# Minibinder design against a cyclase from unclassified Actinomycetospora

Target cyclase: MARLLIEHRVADYERWLQAFDSDLNADGTDGDEFRRKLGVRRYHVMRGADDPNLVLIDMEYDSPQQAEAHLDTMRGIWGQVEGKVIFGPQGRVVETTREREL

Starting binder: EDLEELVEEIIEEIDEFLDEQIEIFEELGEEYGEDEEVQEFIEAVIESYEDMKEQVESYSDPNSLQLVFQAFKQIIAFFYVALDFLIEEIEER

Computed backbone of the complex, before any changes:
């Protein structure tokens, strides 16, 4: 199991979230269909407690190959939209090496 | 052979979609044609669509084409959001 961790700032969180959810499908489907096709099993979208325009995203995949492929796609997207809606995007693929319930 | 026909059909579908988006943004540019910042943004967006059309010609795998098509749709959704911000900023001044 692998994870993609993403961090960036946004100009307006609510509008960013609308675009994050959208993939311009006429049948009313959303960006989650795209994420499922890339192998995303579960994700969290989080915003900074002290900075509501700071966004963190944690996406889970079955394999690191799927996470790397998605990161490559995200970098292409970021190259087109940085400076307008998204600022300072960074991403990294990680693996969970320790997990506990307390 | 069937694979090559499928690739060509998908590329054609992407080209038609991007041509539609170009037309939409050209019409938006005409609507806001007096604002220099809006015009510069729309020109950059249309240039990006032209680059996307060139990019798809290099793919020979249907699955890769479908993935890049979806990535283009996400990028375009962000372009609409960015334009809305720009217009609102101008109207608030």
């Amino acid at each position: 199991m692998a994870r993609l961790l993403i961090e960036h700032r946004v100009a307006d969180y609510e509008r960013w979230l609308q675009a994050f959810d959208s993939d311009l499908n006429a049948d009313g489907t959303d960006g989650d269909e795209f994420r499922r096709k890339l192998g995303v099993r579960r994700y969290h979208v989080m915003r900074g407690a002290d900075d509501p325009n700071l966004v963190l995203i944690d996406m889970e995949y079955d394999s690191p190959q799927q996470a790397e492929a998605h990161l490559d796609t995200m970098r292409g997207i970021w190259g087109q939209v940085e400076g307008k809606v998204i600022f300072g995007p960074q991403g990294r693929v990680v693996e969970t090496t320790r997990e506990r319930e307390l | 052979e069937d694979l090559e026909e499928l690739v060509e059909e998908i590329i054609e579908e992407i080209d038609e979609f991007l041509d539609e988006q170009i037309e939409i943004f050209e019409e938006l540019g005409e609507e806001y044609g007096e604002d220099e910042e809006v015009q510069e943004f729309i020109e950059a967006v249309i240039e990006s669509y032209e680059d996307m059309k060139e990019q798809v010609e290099s793919y020979s795998d249907p699955n890769s084409l479908q993935l890049v098509f979806q990535a283009f749709k996400q990028i375009i959704a962000f372009f609409y959001v960015a334009l809305d911000f720009l217009i609102e900023e101008i109207e608030e001044r």

All structures and binding effects here were computed, and experiments would be needed to confirm them.

Candidate 1. The starting binder, the initial reference, was altered by A77H, F79G and F85E. Its predicted grip on the target loosened, and no reliable bound arrangement emerged. On binder helix 3, Ala77 had rested on target Ala19, Phe79 on target Gln80 and Val81, and Phe85 on target Ala11, Asp12 and Arg15. Histidine may have crowded the first site, while glycine removed a nonpolar side chain and probably weakened the helix.

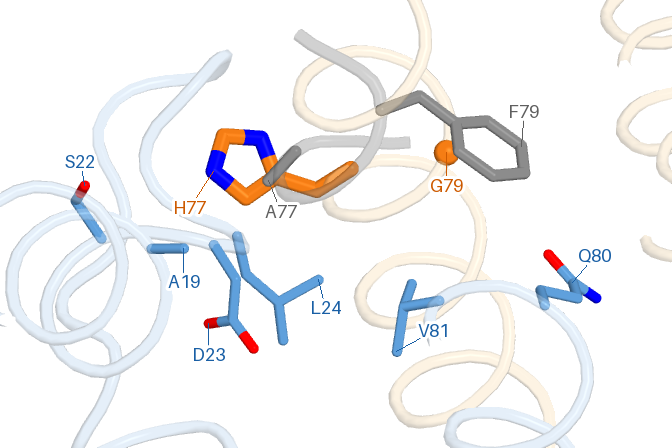
A77H and F79G near target Ala19, Gln80 and Val81, with old side chains gray, new ones orange and target residues blue. The close-ups each come from a single predicted structure, whose polar contacts are dashed; the text goes by what most predictions agree on, which may be fewer bonds.

Candidate 2. With F41L, I75Q and V81N, predicted binding deteriorated against the reference. Binder Phe41, on helix 2, had lain against target Lys84. On helix 3, Ile75 had met target Ile77 and Gln80, and Val81 had met target Arg15 and Val85. The candidate could not be placed reliably. Burying polar amides where hydrophobic side chains had been was a plausible cost.

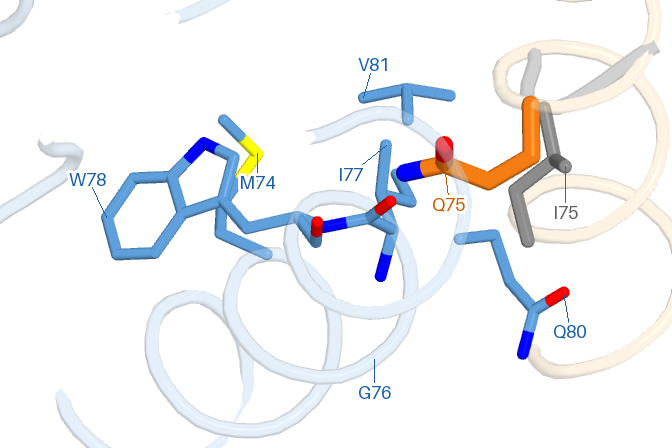
I75Q overlaid on the earlier design's pose, near target Ile77, Gln80 and Val81.

Candidate 3. The E47G and F85L variant showed much better predicted binding and became the reference. Binder position 47, on helix 2, made no lasting target contact before or after. Leu85 kept the contact with target Arg15 but dropped those Phe85 had made with Ala11 and Asp12. A smaller nonpolar group may have fitted more easily along the arginine's aliphatic stem, but the contacts did not account for so large a gain, and neither mutation was tested alone.

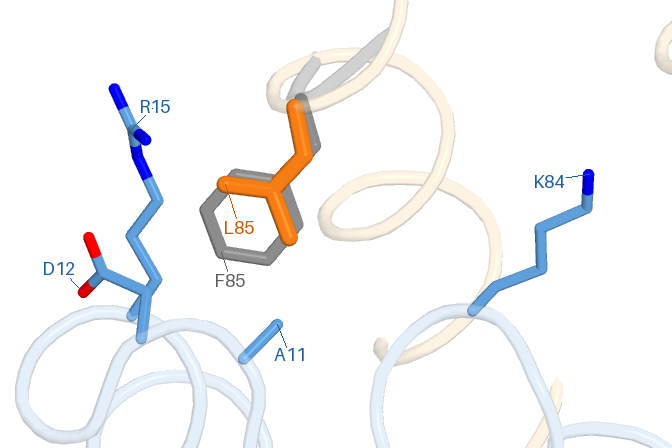
F85L beside target Ala11, Asp12 and Arg15.

Candidate 4. Helix 3 received K73G, A77L, F78Y and L85W. The modelled grip loosened sharply, leaving no dependable complex. Binder Lys73 had touched target Asp23 and Leu24 and hydrogen-bonded to Asn25, which a glycine could not reproduce. Binder Phe78 had occupied a hydrophobic patch formed by target Trp16, Ala19, Ile77, Val81 and Ile86, probably a poor place for a tyrosine hydroxyl. The other mutations added bulk opposite target Ala19 and Arg15.

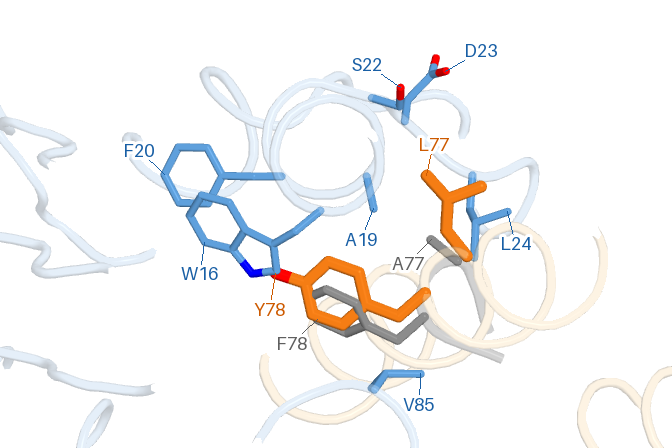
F78Y and A77L near target Trp16, Ala19 and Leu24.

Candidate 5. Under A71D and F78M, computed binding fell far below the reference, and the binder's placement was uncertain. Binder Ala71 had only grazed target Phe34, Thr73 and Ile77, so aspartate would have brought a charge into tight, largely nonpolar surroundings. Methionine kept binder position 78 hydrophobic but traded a rigid ring for a flexible chain. Either could have contributed.

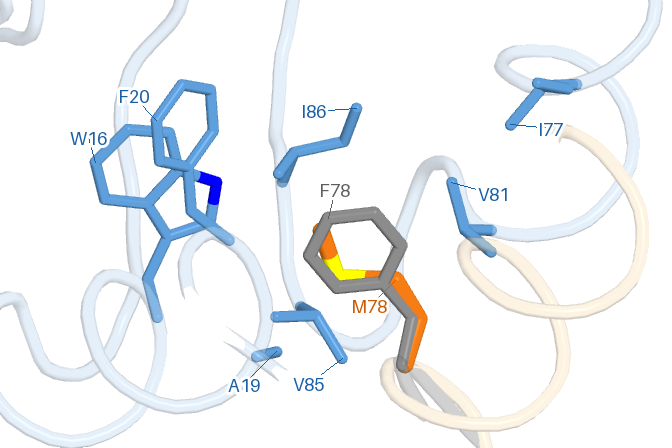
F78M among target Trp16, Ala19, Ile77, Val81 and Ile86.

Candidate 6. The I75Y, I76L and V81E variant showed much poorer predicted binding, with no trustworthy placement. Tyrosine may have been too large for the space binder Ile75 had filled against target Ile77 and Gln80. Leucine was a milder change opposite target Leu24. Binder Glu81 could in principle have paired with target Arg15, but it replaced a valine that also covered the nonpolar target Val85.

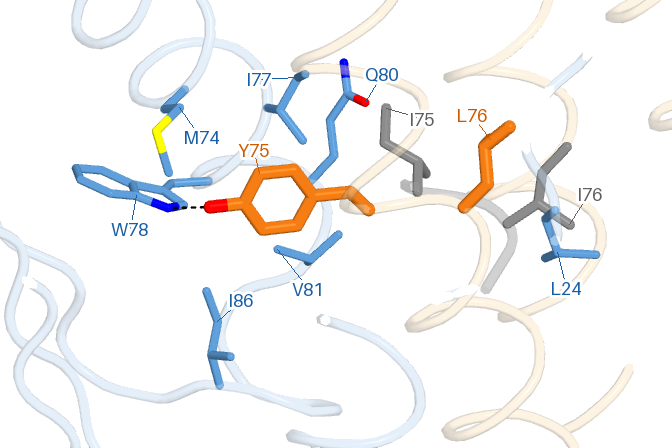
I75Y and I76L near target Leu24, Ile77 and Gln80.

Candidate 7. The binder was altered by F72I, F78L and A82K. Its predicted grip weakened, and it shifted on the target. Binder Leu78 kept target Trp16 and Ala19 and reached Val85, but lost Ile77, Val81 and Ile86. Where binder Ala82 had rested on target Lys84, Lys82 hydrogen-bonded to that residue's backbone and touched Val85. Binder Ile72 merely brushed target Ile77. Binder Ala44 and Ser48 gained contacts with target Lys84 and Gln80, respectively, but these apparently did not offset the packing lost by binder Phe17, Phe41 and Gln74 on target Leu24, Lys84 and Ile77.

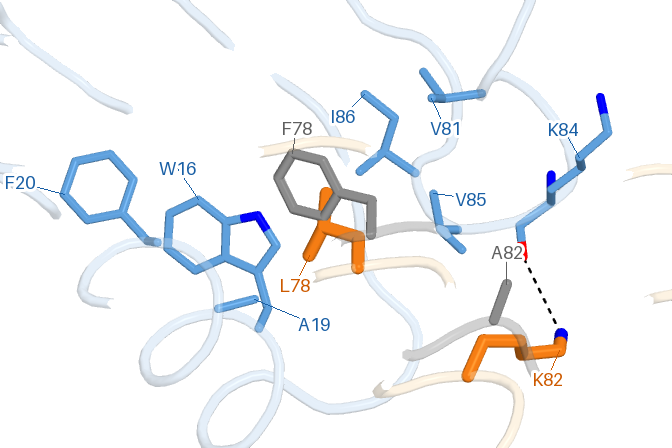
F78L and A82K near target Trp16, Ala19, Lys84 and Val85.

Candidate 8. With D15E, A77F, F78L and V81L, predicted binding deteriorated severely, and no bound arrangement was convincing. Binder Asp15, on helix 1, had made no stable target contact. The other mutations reshaped the face of helix 3 that covered target Arg15, Trp16 and Ala19. Phenylalanine at binder position 77 was a likely source of crowding, since the close approach of two alanines suggested little spare room.

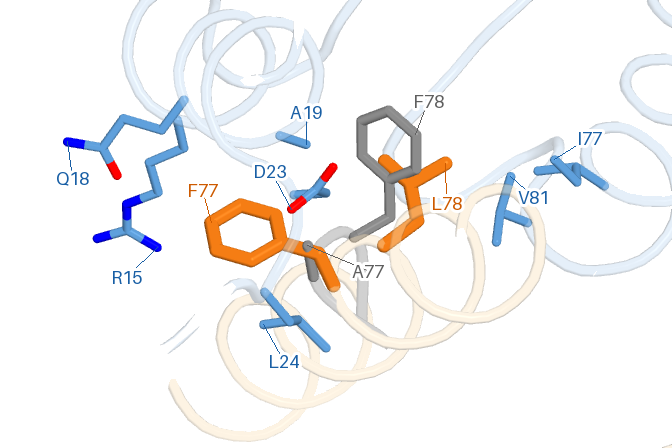
F78L and A77F near target Arg15, Ala19 and Val81.

Candidate 9. The L67D, I75P and F78V variant showed far poorer computed binding and could not be positioned with any certainty. Aspartate put a charge where binder Leu67 had met target Leu38. Proline at binder position 75 removed a backbone hydrogen-bond donor and probably distorted helix 3. Valine at 78 may have been too short to reach into the patch around target Trp16.

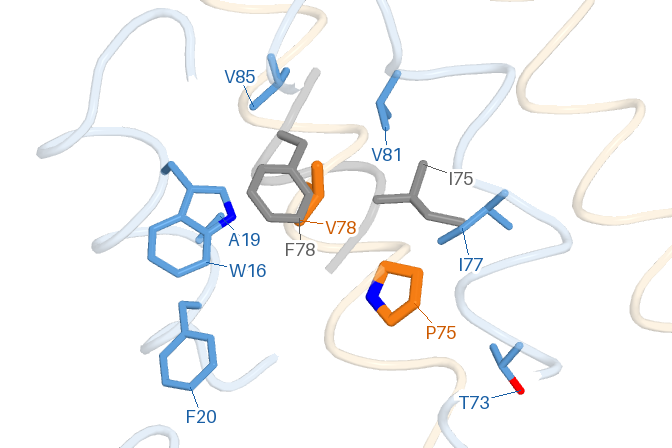
F78V and I75P near target Trp16, Ala19, Ile77 and Val81.

Candidate 10. The mutations K73E and V81L were introduced, and the expected grip loosened. Binder Glu73 lay against target Asn25 and hydrogen-bonded to its backbone, but gave up the contacts Lys73 had made with Asp23 and Leu24. A negative charge may have been unwelcome near target Asp23. Binder Leu81 still met target Arg15 and Val85, yet binder Leu85 lost its contact with Arg15, perhaps displaced by its larger neighbour.

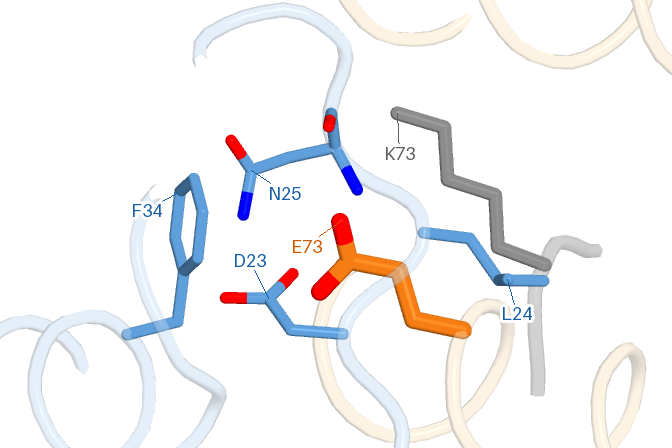
K73E beside target Asp23, Leu24 and Asn25.

Candidate 11. Under F41Y, Q70F, A77H and F78W, predicted binding dropped far below the reference, with no credible complex. Every mutation enlarged a binder side chain that already touched the target: position 41 at Lys84, 70 at Phe34, 77 at Ala19 and 78 in the hydrophobic patch. Larger rings at adjacent positions 77 and 78 may have held the helix away from the surface, although the individual effects could not be separated.

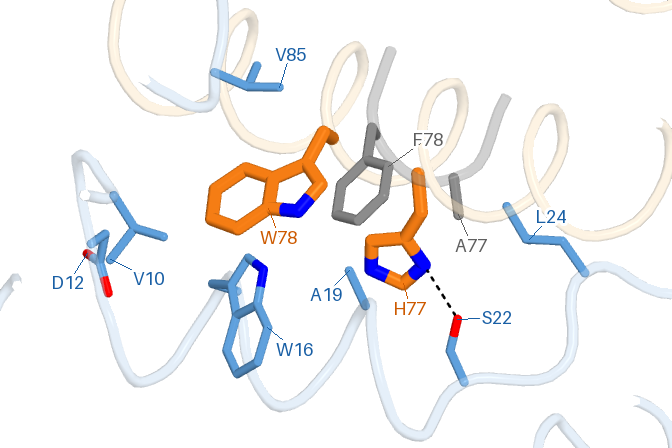
F78W and A77H near target Trp16, Ala19 and Val85.

Candidate 12. The E1L, D15N and Q70H variant showed better predicted binding and was carried forward as the reference. Binder positions 1 and 15 had no persistent target contact in either form. Binder His70 lay against target Phe34, as Gln70 had, and its flat ring may have suited that aromatic partner better. Acidic groups were also removed from a very acidic binder. The unchanged contacts left the cause open.

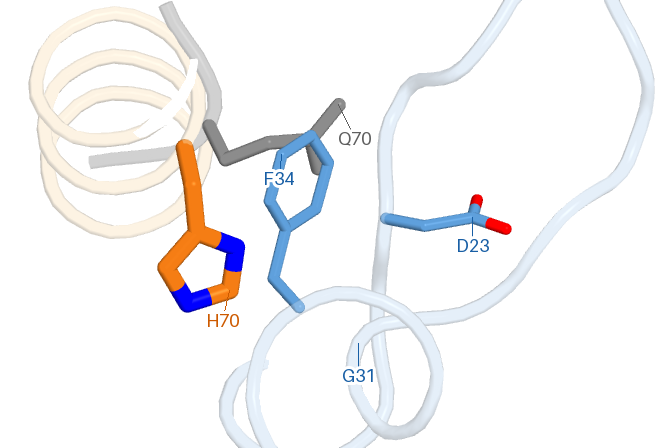
Q70H beside target Phe34.

Candidate 13. The binder was altered by F17M, F78L and L85F, and its modelled grip loosened greatly. Binder Met17, on helix 1, lost the contact Phe17 had made with target Leu24. Binder Leu78 held target Trp16, Ala19 and Val85 but let go of Ile77, Val81 and Ile86, while Phe85 met Arg15 as leucine had. Binder Ser48 gained hydrogen bonds to target Gln80 and Lys84, and Met52 reached Gln80. However, binder Phe41, Gln74 and Ile75 lost their packing on target Lys84, Ile77 and Gln80, respectively, suggesting a poorer fit overall.

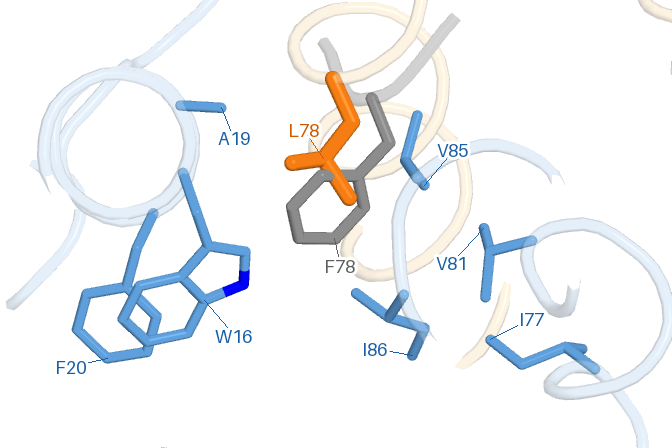
F78L near target Trp16, Ala19, Ile77, Val85 and Ile86.

Candidate 14. With A44Y, F78L and L83I, predicted binding improved, and this candidate became the reference. Binder Ala44, on helix 2, had made no regular target contact, whereas Tyr44 hydrogen-bonded to the backbone of target Gln80 and lay against Lys84. Binder Leu78 now met target Ala19, Val81 and Ile86, giving up Trp16, Ile77 and Val85. Position 83 stayed off the interface. Binder Leu85 gained target Asp12, while Gln74 lost its backbone hydrogen bond to target Ala19 and Ala82 left target Lys84. The tyrosine's reach was a plausible source of the gain. Since F78L had also appeared in weaker candidates, its effect probably depended on the accompanying mutations.

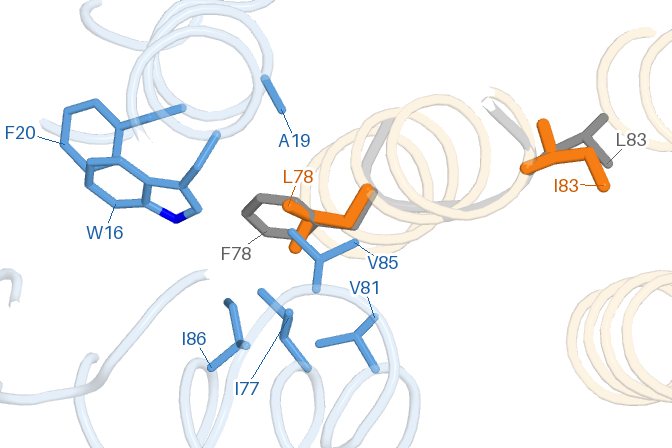
F78L and L83I, shown with target Ala19, Val81 and Ile86.

Candidate 15. The F17Y, F41W, L67I and F79Q variant showed much poorer predicted binding. Binder Tyr17 no longer held target Leu24, and Gln79 only skimmed target Gln80 and Val81, which Phe79 had covered. Binder Ile67 met target Leu38 where Leu67 had met Phe34. Binder Trp41 stayed on target Lys84, but nearby Tyr44 lost both that residue and its hydrogen bond to target Gln80, possibly crowded by the larger ring.

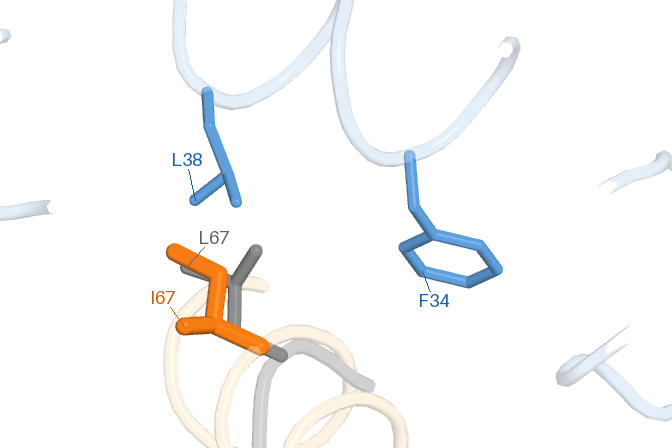
L67I beside target Phe34 and Leu38.

Candidate 16. The binder received F41Y, Q66D, V68H and I76V. Its predicted grip tightened, making it the new reference. Binder Gln66 had lacked a regular partner, but Asp66 formed a salt bridge with target Lys37. Binder His70 also gained a hydrogen bond to Lys37 and a contact with target Glu33. Binder Tyr41 and Val76 preserved the contacts with target Lys84 and Leu24, although Tyr44 lost its own with Lys84. Position 68 remained without a stable contact. The polar network around target Lys37 was the most visible explanation, though no mutation was isolated.

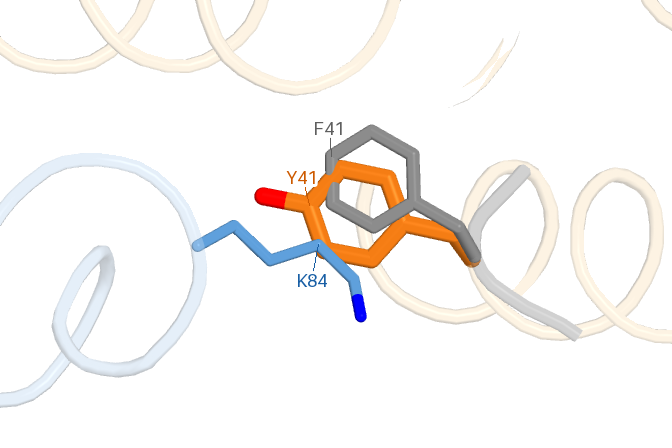
F41Y beside target Lys84.

Candidate 16 was the best design overall, with a confidently modelled interface and far better predicted binding than the start. It carried E1L, D15N, F41Y, A44Y, E47G, Q66D, V68H, Q70H, I76V, F78L, L83I and F85L.

Final binder: LDLEELVEEIIEEINEFLDEQIEIFEELGEEYGEDEEVQEYIEYVIGSYEDMKEQVESYSDPNSLDLHFHAFKQIVALFYVAIDLLIEEIEER

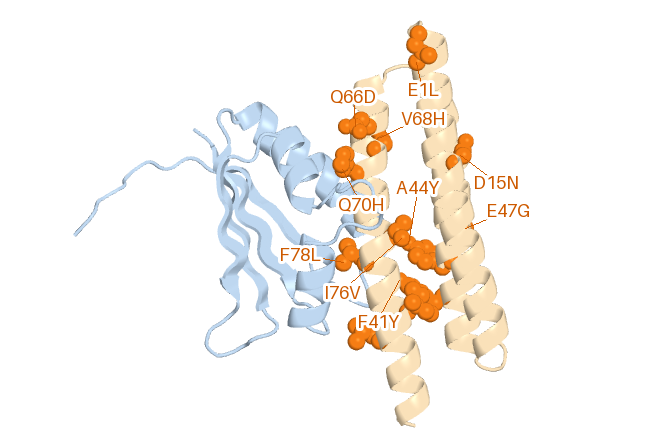
The whole final complex, with the target pale blue, the binder pale orange and side chains that differ from the start as orange spheres.

The predictions favored a closely fitting, nonpolar face on binder helix 3, although the evidence came from combined mutations. Ile75, Leu78 and Phe79 together covered target Ala19, Ile77, Gln80, Val81 and Ile86, with phenylalanine also workable at 78. Small alanines suited binder position 71, against target Phe34 and Ile77, and position 77, against target Ala19 and Leu24. Medium aliphatic side chains suited binder positions 67, 76, 81 and 85, facing target Leu38, Leu24, Val85 and Arg15, respectively. Binder Phe17 added cover for target Leu24.

Around this core, the predictions favored complementary charges: binder Asp66 with target Lys37, Glu37 with target Lys84, and Glu88 with target Arg15. Binder His70 combined packing on target Phe34 with a hydrogen bond to Lys37, and Lys73 lay against target Asn25. On binder helix 2, Tyr41 rested on target Lys84, while Tyr44 and Ser48 hydrogen-bonded to target Gln80.

The combinations predicted to bind less well suggested avoiding larger residues at binder position 77, tyrosine or tryptophan at 78, and acidic or amide groups on the nonpolar face. The same held for replacing binder Phe17 or Lys73, and for putting proline or glycine at the contact positions of helix 3.